Interviewer: The target is the phosphocarrier protein HPr from Clostridia: MREYLYELNDPMGLHARPASLIFMEARKYCCSIEAHWESDKADCKSLLSLMGLGVTGGSVIRFKFDGEDEDAAITGIRAVLEKI

The starting nanobody, numbered sequentially along its chain, is: EVQLVESGGGVVQPGRSLRLSCAASGFTLSDALLHWVRQAPGKGLEWIGNIKSDGNTKYNPSLKSLVTISRDDSTNTLYLQMNSLRAEDTAIYYCASDGYDYDSDSYGDGLEDYWGKGTLVTVSS

Predicted structure:
């Protein structure tokens, strides 16, 4: 299992555009990819789940990767997150 | 079989209010995490808000003052009340479930999001 902490600076939070970028990247991988914020979690392979997490700007999101291709997944997701 | 059917859309003048309904079958609304989402013509999806099994709601901050999500468990129906409608609120409105399973506190094994067919709201003078 791998983790990555990301601070979301978009003042609109995890709205459809950044959520779509994460979703489209996450679905390339077989491992579990979850976004955790406070006591809530979202499946990164569900656009609805990501948007419904309700993350506000300036929040730190914990991404969790667990599975066979987790090393490739964390690399790909980090690249997407850096462009948000 | 899970089904979500939206209704109540139509043409409405700016400044007016509209209530959309989402009839659920194949499951009990209070067992699910339910969302309203909209898509304006040529635009991406915009999350409006959700309602949890305990009745608590969460809203997109940009829409919070304009919308209210409620649920009637006796008719298994989800509602979206929209006030002070503007032309930019023209969209197809969907109700959806994200597959979260309250019994296991996890997303379901291989279950996908369920979406209704949508109902069109046109705000035009």
């Amino acid at each position: 299992m791998r983790e990555y902490l990301y601070e979301l600076n978009d003042p609109m939070g995890l709205h459809a555009r950044p959520a779509s970028l994460i979703f489209m990247e996450a679905r390339k991988y077989c491992c579990s990819i979850e976004a955790h914020w406070e006591s809530d979690k979202a499946d990164c392979k569900s656009l609805l789940s990501l948007m419904g997490l309700g993350v506000t700007g300036g929040s730190v999101i914990r991404f969790k990767f667990d599975g066979e291709d987790e090393d490739a997944a964390i690399t790909g997701i980090r690249a997407v997150l850096e462009k948000i | 079989e899970v089904q979500l059917v939206e209704s109540g859309g139509g043409v409405v003048q700016p400044g007016r209010s509209l209530r959309l309904s989402c009839a659920a079958s194949g499951f009990t609304l209070s067992d699910a995490l339910l969302h309203w989402v909209r898509q304006a013509p040529g635009k991406g999806l915009e999350w409006i808000g959700n309602i949890k099994s305990d009745g608590n709601t969460k809203y997109n901050p940009s829409l919070k003052s304009l919308v209210t999500i409620s649920r009637d468990d006796s008719t298994n129906t989800l509602y979206l009340q929209m006030n002070s409608l503007r032309a930019e609120d023209t969209a197809i409105y969907y109700c959806a479930s994200d597959g979260y399973d309250y019994d296991s506190d996890s997303y379901g094994d291989g279950l996908e999001d369920y979406w209704g067919k949508g109902t069109l709201v046109t705000v035009s003078s």

Designer: Every structure and binding effect here is computed rather than measured.

Interviewer: Would Ala96Ile, in the binder's CDR3, hurt how it sticks to the target?

Designer: Yes, it's predicted to hurt. Ala96 rests against the target's Leu48, and with isoleucine the binder cannot be placed reliably. A branched side chain may need more room than this spot offers.

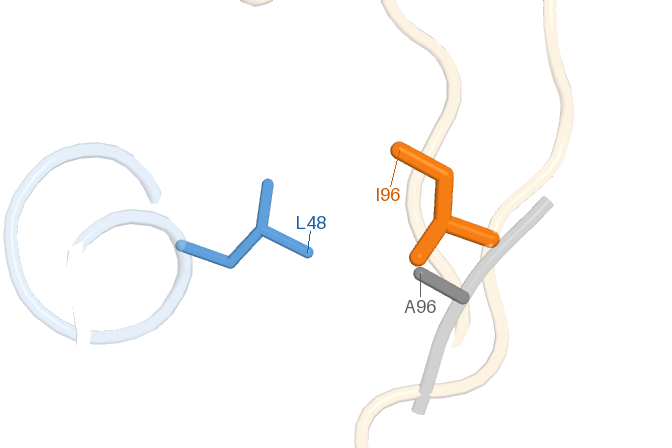
Ala96Ile beside target Leu48, with the old side chain gray, the new one orange and the target blue. Each close-up shows one of several predicted models, with close polar atoms joined by dashes; the text follows the consensus of the predictions, so the two can differ.

Interviewer: What is the expected binding outcome of Ala96Met?

Designer: Probably much diminished binding. Again, alanine's contact with target Leu48 gives way to an uncertain complex. Methionine is hydrophobic and more flexible than isoleucine, so size looks a likelier problem than branching.

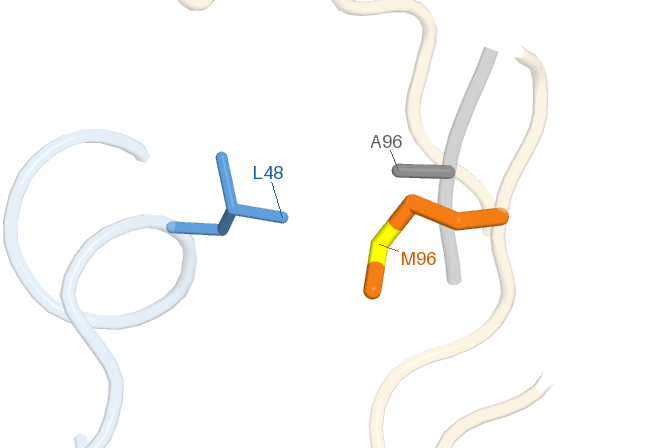
Ala96Met beside target Leu48.

Interviewer: Would a mutant with Ala96Lys and Asp98Met bind better or worse than the parent sequence?

Designer: Worse, by prediction. In the parent's CDR3, Ala96 meets target Leu48, while Asp98 grazes target Leu48 and Ser49. The mutant has no dependable binding geometry. A long, charged lysine plausibly suits that hydrophobic spot poorly, but either change could contribute.

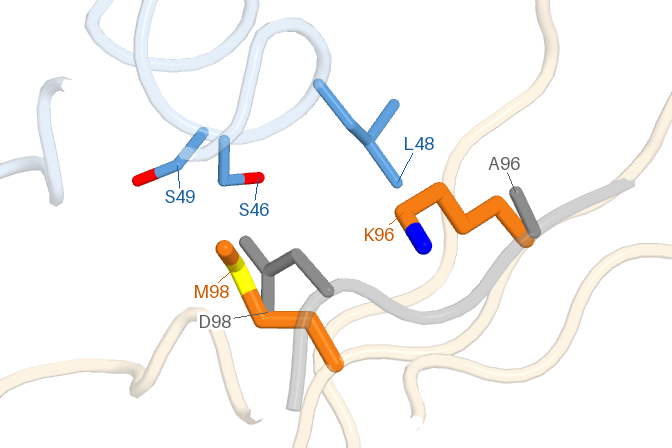
Ala96Lys and Asp98Met laid onto the parent's pose, with target Ser46, Leu48 and Ser49.

Interviewer: Is Leu111Gly, also in CDR3, an upgrade for binding?

Designer: Yes, it's a predicted upgrade, and this mutant becomes the parent sequence. Leu111 has no lasting target contact, whereas glycine brushes the target's Asp43 and Ser46. The binder's Asp98 also settles against target Ser49. Removing the side chain and freeing the backbone may let the loop lie closer.

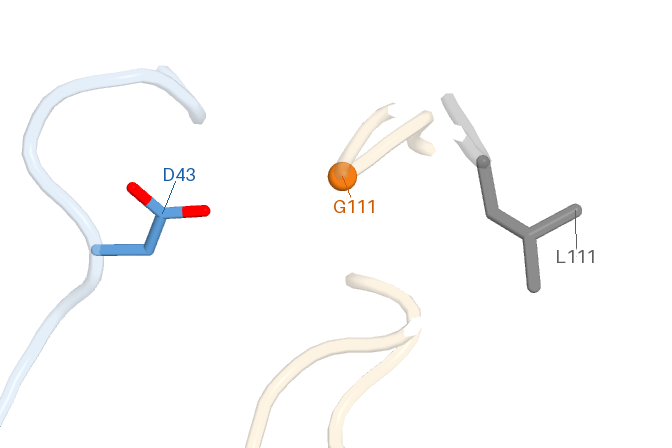
Leu111Gly near target Asp43, with the old binder laid onto the new pose.

Interviewer: Does Asp113Tyr strengthen how the binder holds on?

Designer: No, modelled binding gets far weaker. Asp113, in CDR3, hydrogen-bonds to target Ser46 and the backbone of target Leu48, and also lies against that leucine. With tyrosine, the binder's placement is uncertain. A large ring probably cannot stand in for a compact carboxylate accepting hydrogen bonds.

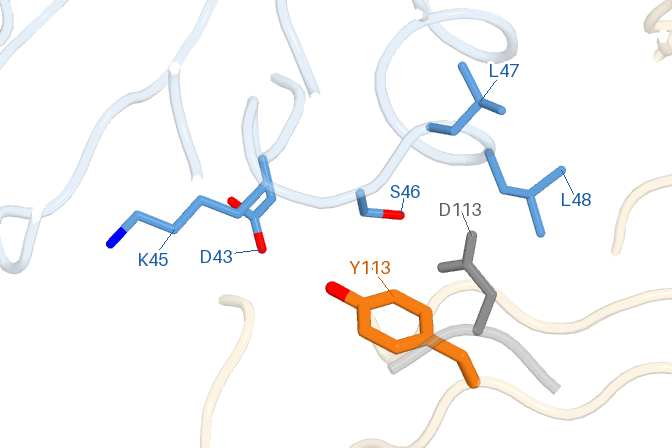
Asp113Tyr with target Asp43, Lys45, Ser46, Leu47 and Leu48.

Interviewer: Would Lys58Leu together with Tyr107Arg hurt binding?

Designer: Yes, it's predicted to hurt badly. Lys58, in CDR2, forms a salt bridge with target Asp40 and a hydrogen bond to the backbone of target Leu53. Tyr107, in CDR3, covers the target's Ala42, Asp43 and Ser49, hydrogen-bonding to that serine and the target's Lys41 backbone. No trustworthy complex emerges for the mutant. Leucine cannot supply lysine's polar bonds and arginine lacks the aromatic ring, so both are suspect.

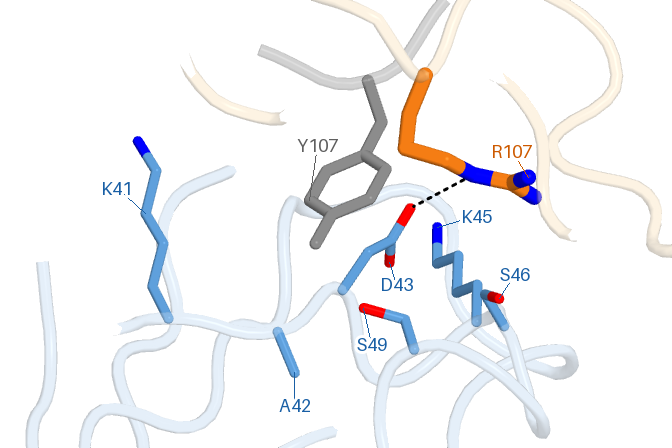
Tyr107Arg with target Lys41, Ala42, Asp43, Lys45, Ser46 and Ser49.

Interviewer: What outcome is expected for Asp113Ala?

Designer: Probably greatly diminished binding. Alanine's methyl group cannot make aspartate's hydrogen bonds to target Ser46 and Leu48, and the docking becomes unclear. Since both small alanine and large tyrosine fare poorly, the missing carboxylate is a better explanation than size alone.

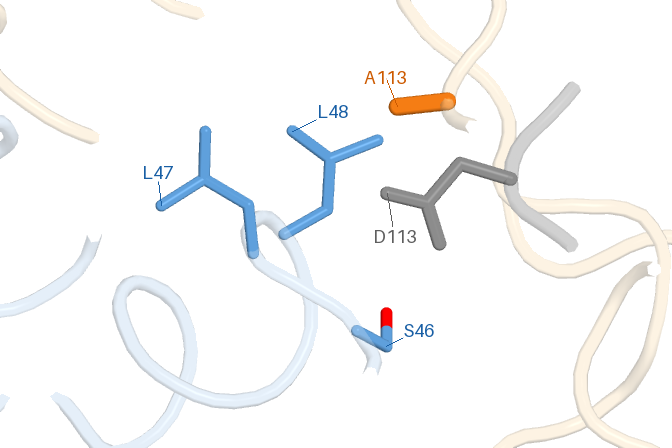
Asp113Ala with target Ser46, Leu47 and Leu48.

Interviewer: Would the Asp105Tyr mutant bind better or worse than the parent sequence?

Designer: It's predicted to bind worse. Asp105, in CDR3, holds target Lys41 through a salt bridge and a hydrogen bond from its own backbone. Tyrosine keeps no stable contact. The binder's Tyr107 also loses its contacts with target Ala42 and Ser49, suggesting that the charge pair helps position this stretch of loop.

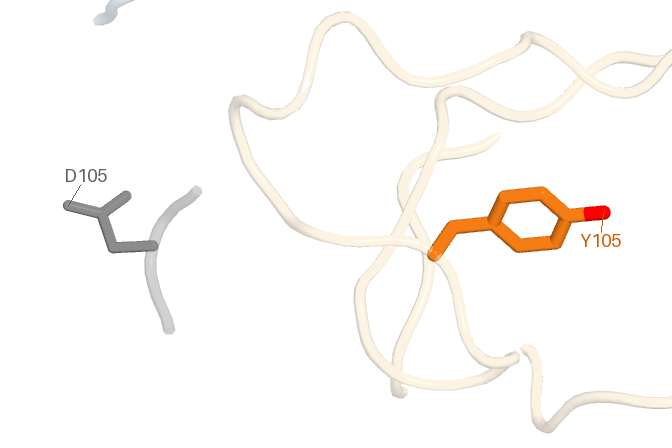
Asp105Tyr, with the old binder laid onto the new pose.

Interviewer: Is Lys52Val with Tyr100Glu an upgrade?

Designer: No, it's a steep predicted downgrade. In the parent, CDR2's Lys52 makes a salt bridge with target Asp40, and CDR3's Tyr100 skims target Lys41. Where the mutant sits is unresolved. Valine cannot make that bridge, and glutamate replaces a ring with a charge, but their effects cannot be separated.

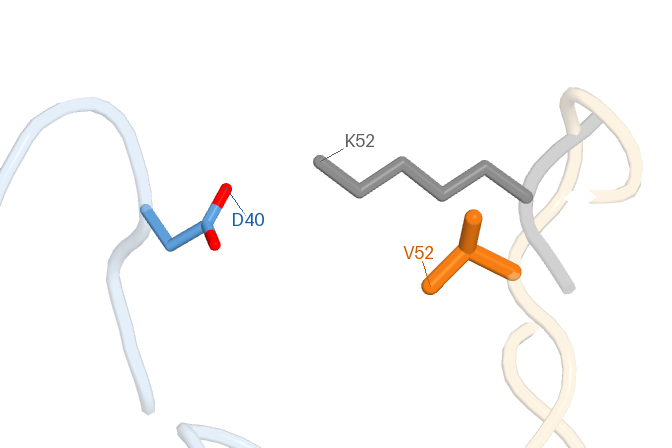
Lys52Val beside target Asp40.

Interviewer: Do Lys52Asn and Lys58Val together strengthen the hold?

Designer: No, computed binding gets much weaker. Both binder lysines pair with target Asp40, and Lys58 also bonds to the backbone of target Leu53. Without them, no reliable arrangement appears. Both replacements are shorter and neutral, which suggests that this acidic site favors positive charge with some reach.

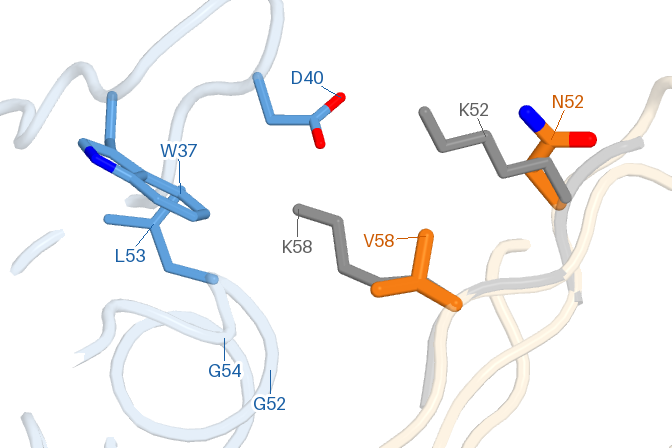
Lys52Asn and Lys58Val laid onto the parent's pose, with target Trp37, Asp40, Gly52, Leu53 and Gly54.

Interviewer: Would Asp54Ser in CDR2, with Gly108Pro in CDR3, hurt binding?

Designer: No, it's actually predicted to help a great deal, and both changes join the parent sequence. Neither position consistently touches the target before or after, so contacts don't explain the gain. Proline might stiffen CDR3, and serine might ease repulsion from acidic target residues, but neither can be credited alone.

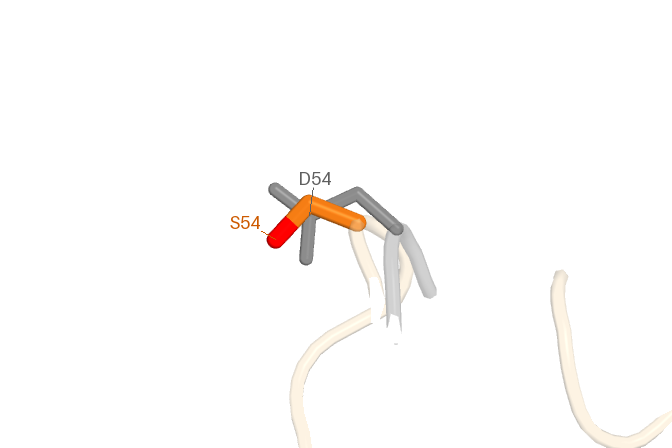
Asp54Ser, with no target residue close enough to draw.

Interviewer: What is the expected outcome of Tyr100Trp?

Designer: Probably sharply diminished binding. Tyr100 only brushes target Lys41, and tryptophan makes no persistent contact. The effects spread: binder Asp105 loses its salt bridge and hydrogen bond to target Lys41, and binder Tyr107 no longer nestles against target Ser49. The larger ring may distort CDR3.

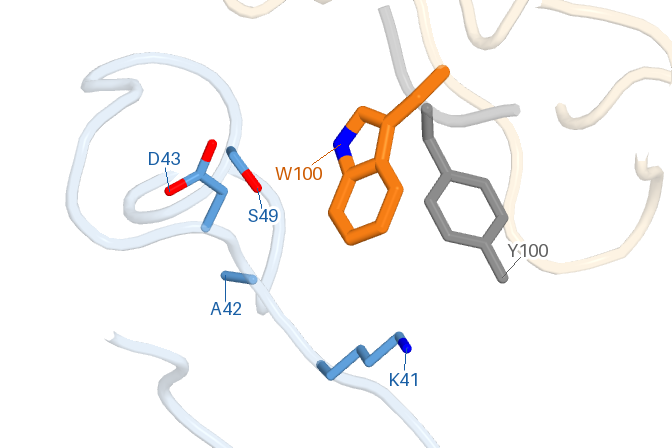
Tyr100Trp with target Lys41, Ala42, Asp43 and Ser49.

Interviewer: Would Lys58His bind better or worse than the parent sequence?

Designer: Far worse, according to the prediction. Histidine leans on target Gly54 in place of lysine's bonds to target Asp40 and Leu53, and the binder's framework Trp115 loses contact with target Leu48. Being shorter and mostly uncharged, histidine is probably a poor partner for the aspartate. This single change shows that Lys58 matters by itself.

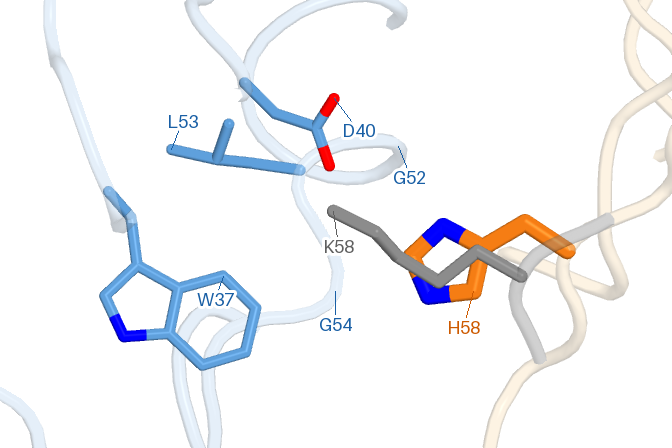
Lys58His with target Trp37, Asp40, Gly52, Leu53 and Gly54.

Interviewer: Is Leu34Met, in CDR1, an upgrade?

Designer: Yes, it's a predicted upgrade and is carried into the parent sequence. Neither side chain keeps contact with the target, and binder Asp98 stops resting on target Ser49, so the contacts offer no explanation. An adjustment of the nanobody's internal packing is one possibility.

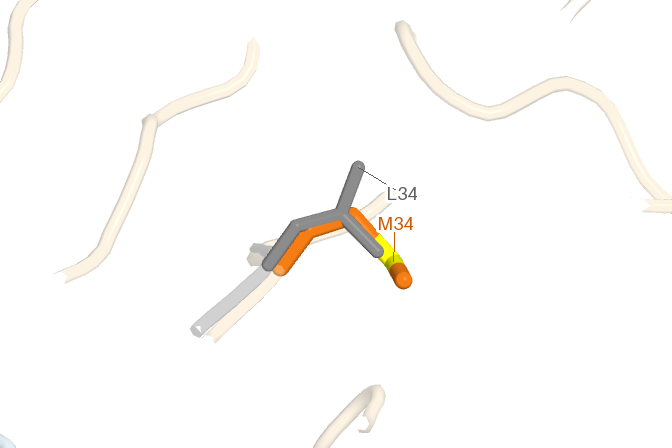
Leu34Met, with no target residue close enough to draw.

Interviewer: Do Ser97Arg and Asp113Ile, both in CDR3, strengthen the hold?

Designer: No, expected binding gets far weaker. Ser97 grazes target Leu48, while arginine finds no lasting partner on the target. Ile113 still meets that leucine but lacks the hydrogen bond to target Ser46. Binder Ala96 also parts from target Leu48, and binder Tyr107 loses packing against target Lys41 and Ser49. This fits a need for aspartate at 113, though arginine may share the blame.

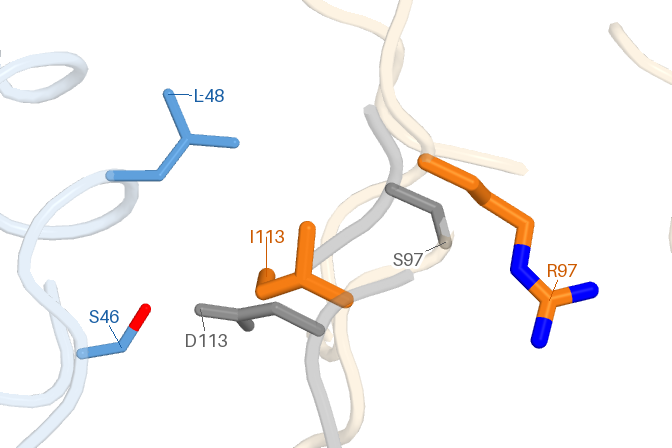
Ser97Arg and Asp113Ile with target Ser46 and Leu48.

Interviewer: Would His35Val, in CDR1, hurt binding?

Designer: Yes, it's predicted to hurt severely. Both side chains touch target Leu48, but other contacts shift. Binder Asp98 gains a hydrogen bond to target Ser46, and binder Tyr102 meets target Asp43 and Ser49. Meanwhile, binder Leu45 leaves target Met51, and target Lys41 loses its packing with binder Tyr100 and its hydrogen bond to the backbone of binder Asp105. Histidine's flat ring may seat the interface in a way valine cannot.

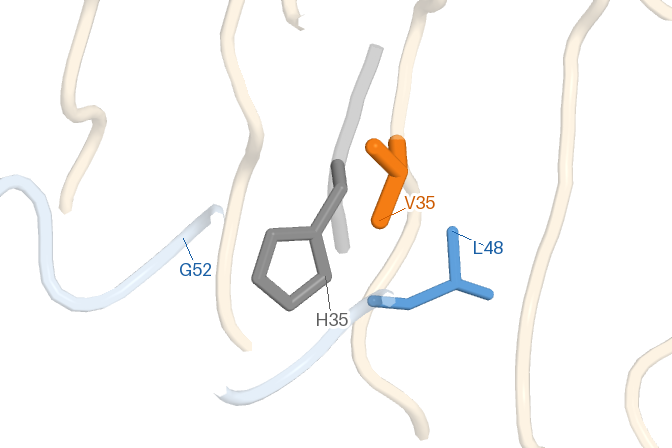
His35Val with target Leu48 and Gly52.

Interviewer: Which design is best overall?

Designer: The one carrying Leu34Met, Asp54Ser, Gly108Pro and Leu111Gly. It is predicted to bind far better than the start, with a confidently modelled interface. Its sequence is: EVQLVESGGGVVQPGRSLRLSCAASGFTLSDALMHWVRQAPGKGLEWIGNIKSSGNTKYNPSLKSLVTISRDDSTNTLYLQMNSLRAEDTAIYYCASDGYDYDSDSYPDGGEDYWGKGTLVTVSS

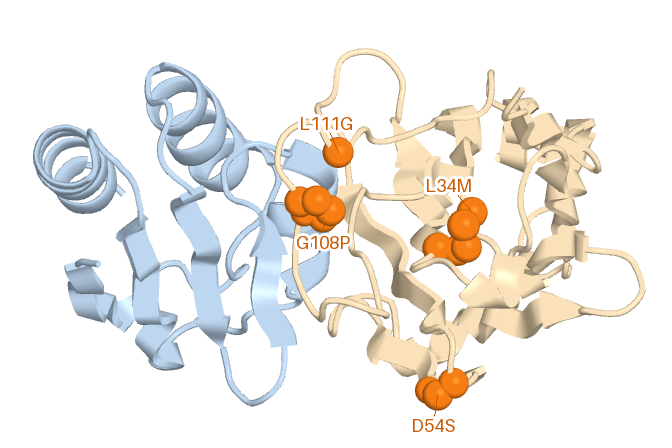
The final complex, with the target pale blue, the binder pale orange and the side chains that differ from the start as orange spheres.

Interviewer: What does this target want from a binder?

Designer: The predictions favor a snug enclosure for the target's helical Leu48, formed by the binder's His35, Ala96, Asp98, Asp113 and Trp115. They prefer histidine at 35, a small residue at 96 and aspartate at 113 to hydrogen-bond with target Ser46. The hydrophobic framework residues Leu45 and Trp47 cover target Met51, though neither is varied here.

Along the target's strand, they favor complementary charges: binder Lys58 for target Asp40, and binder Asp105 for target Lys41. The binder's Tyr100 and Tyr107 lie against that same lysine, with Tyr107 also hydrogen-bonding to target Ser49.

They disfavor extra bulk at binder positions 96 and 100, and loss of the charged side chains at 58, 105 and 113. The predicted gains come from keeping these contact residues and changing positions that touch the target little or not at all.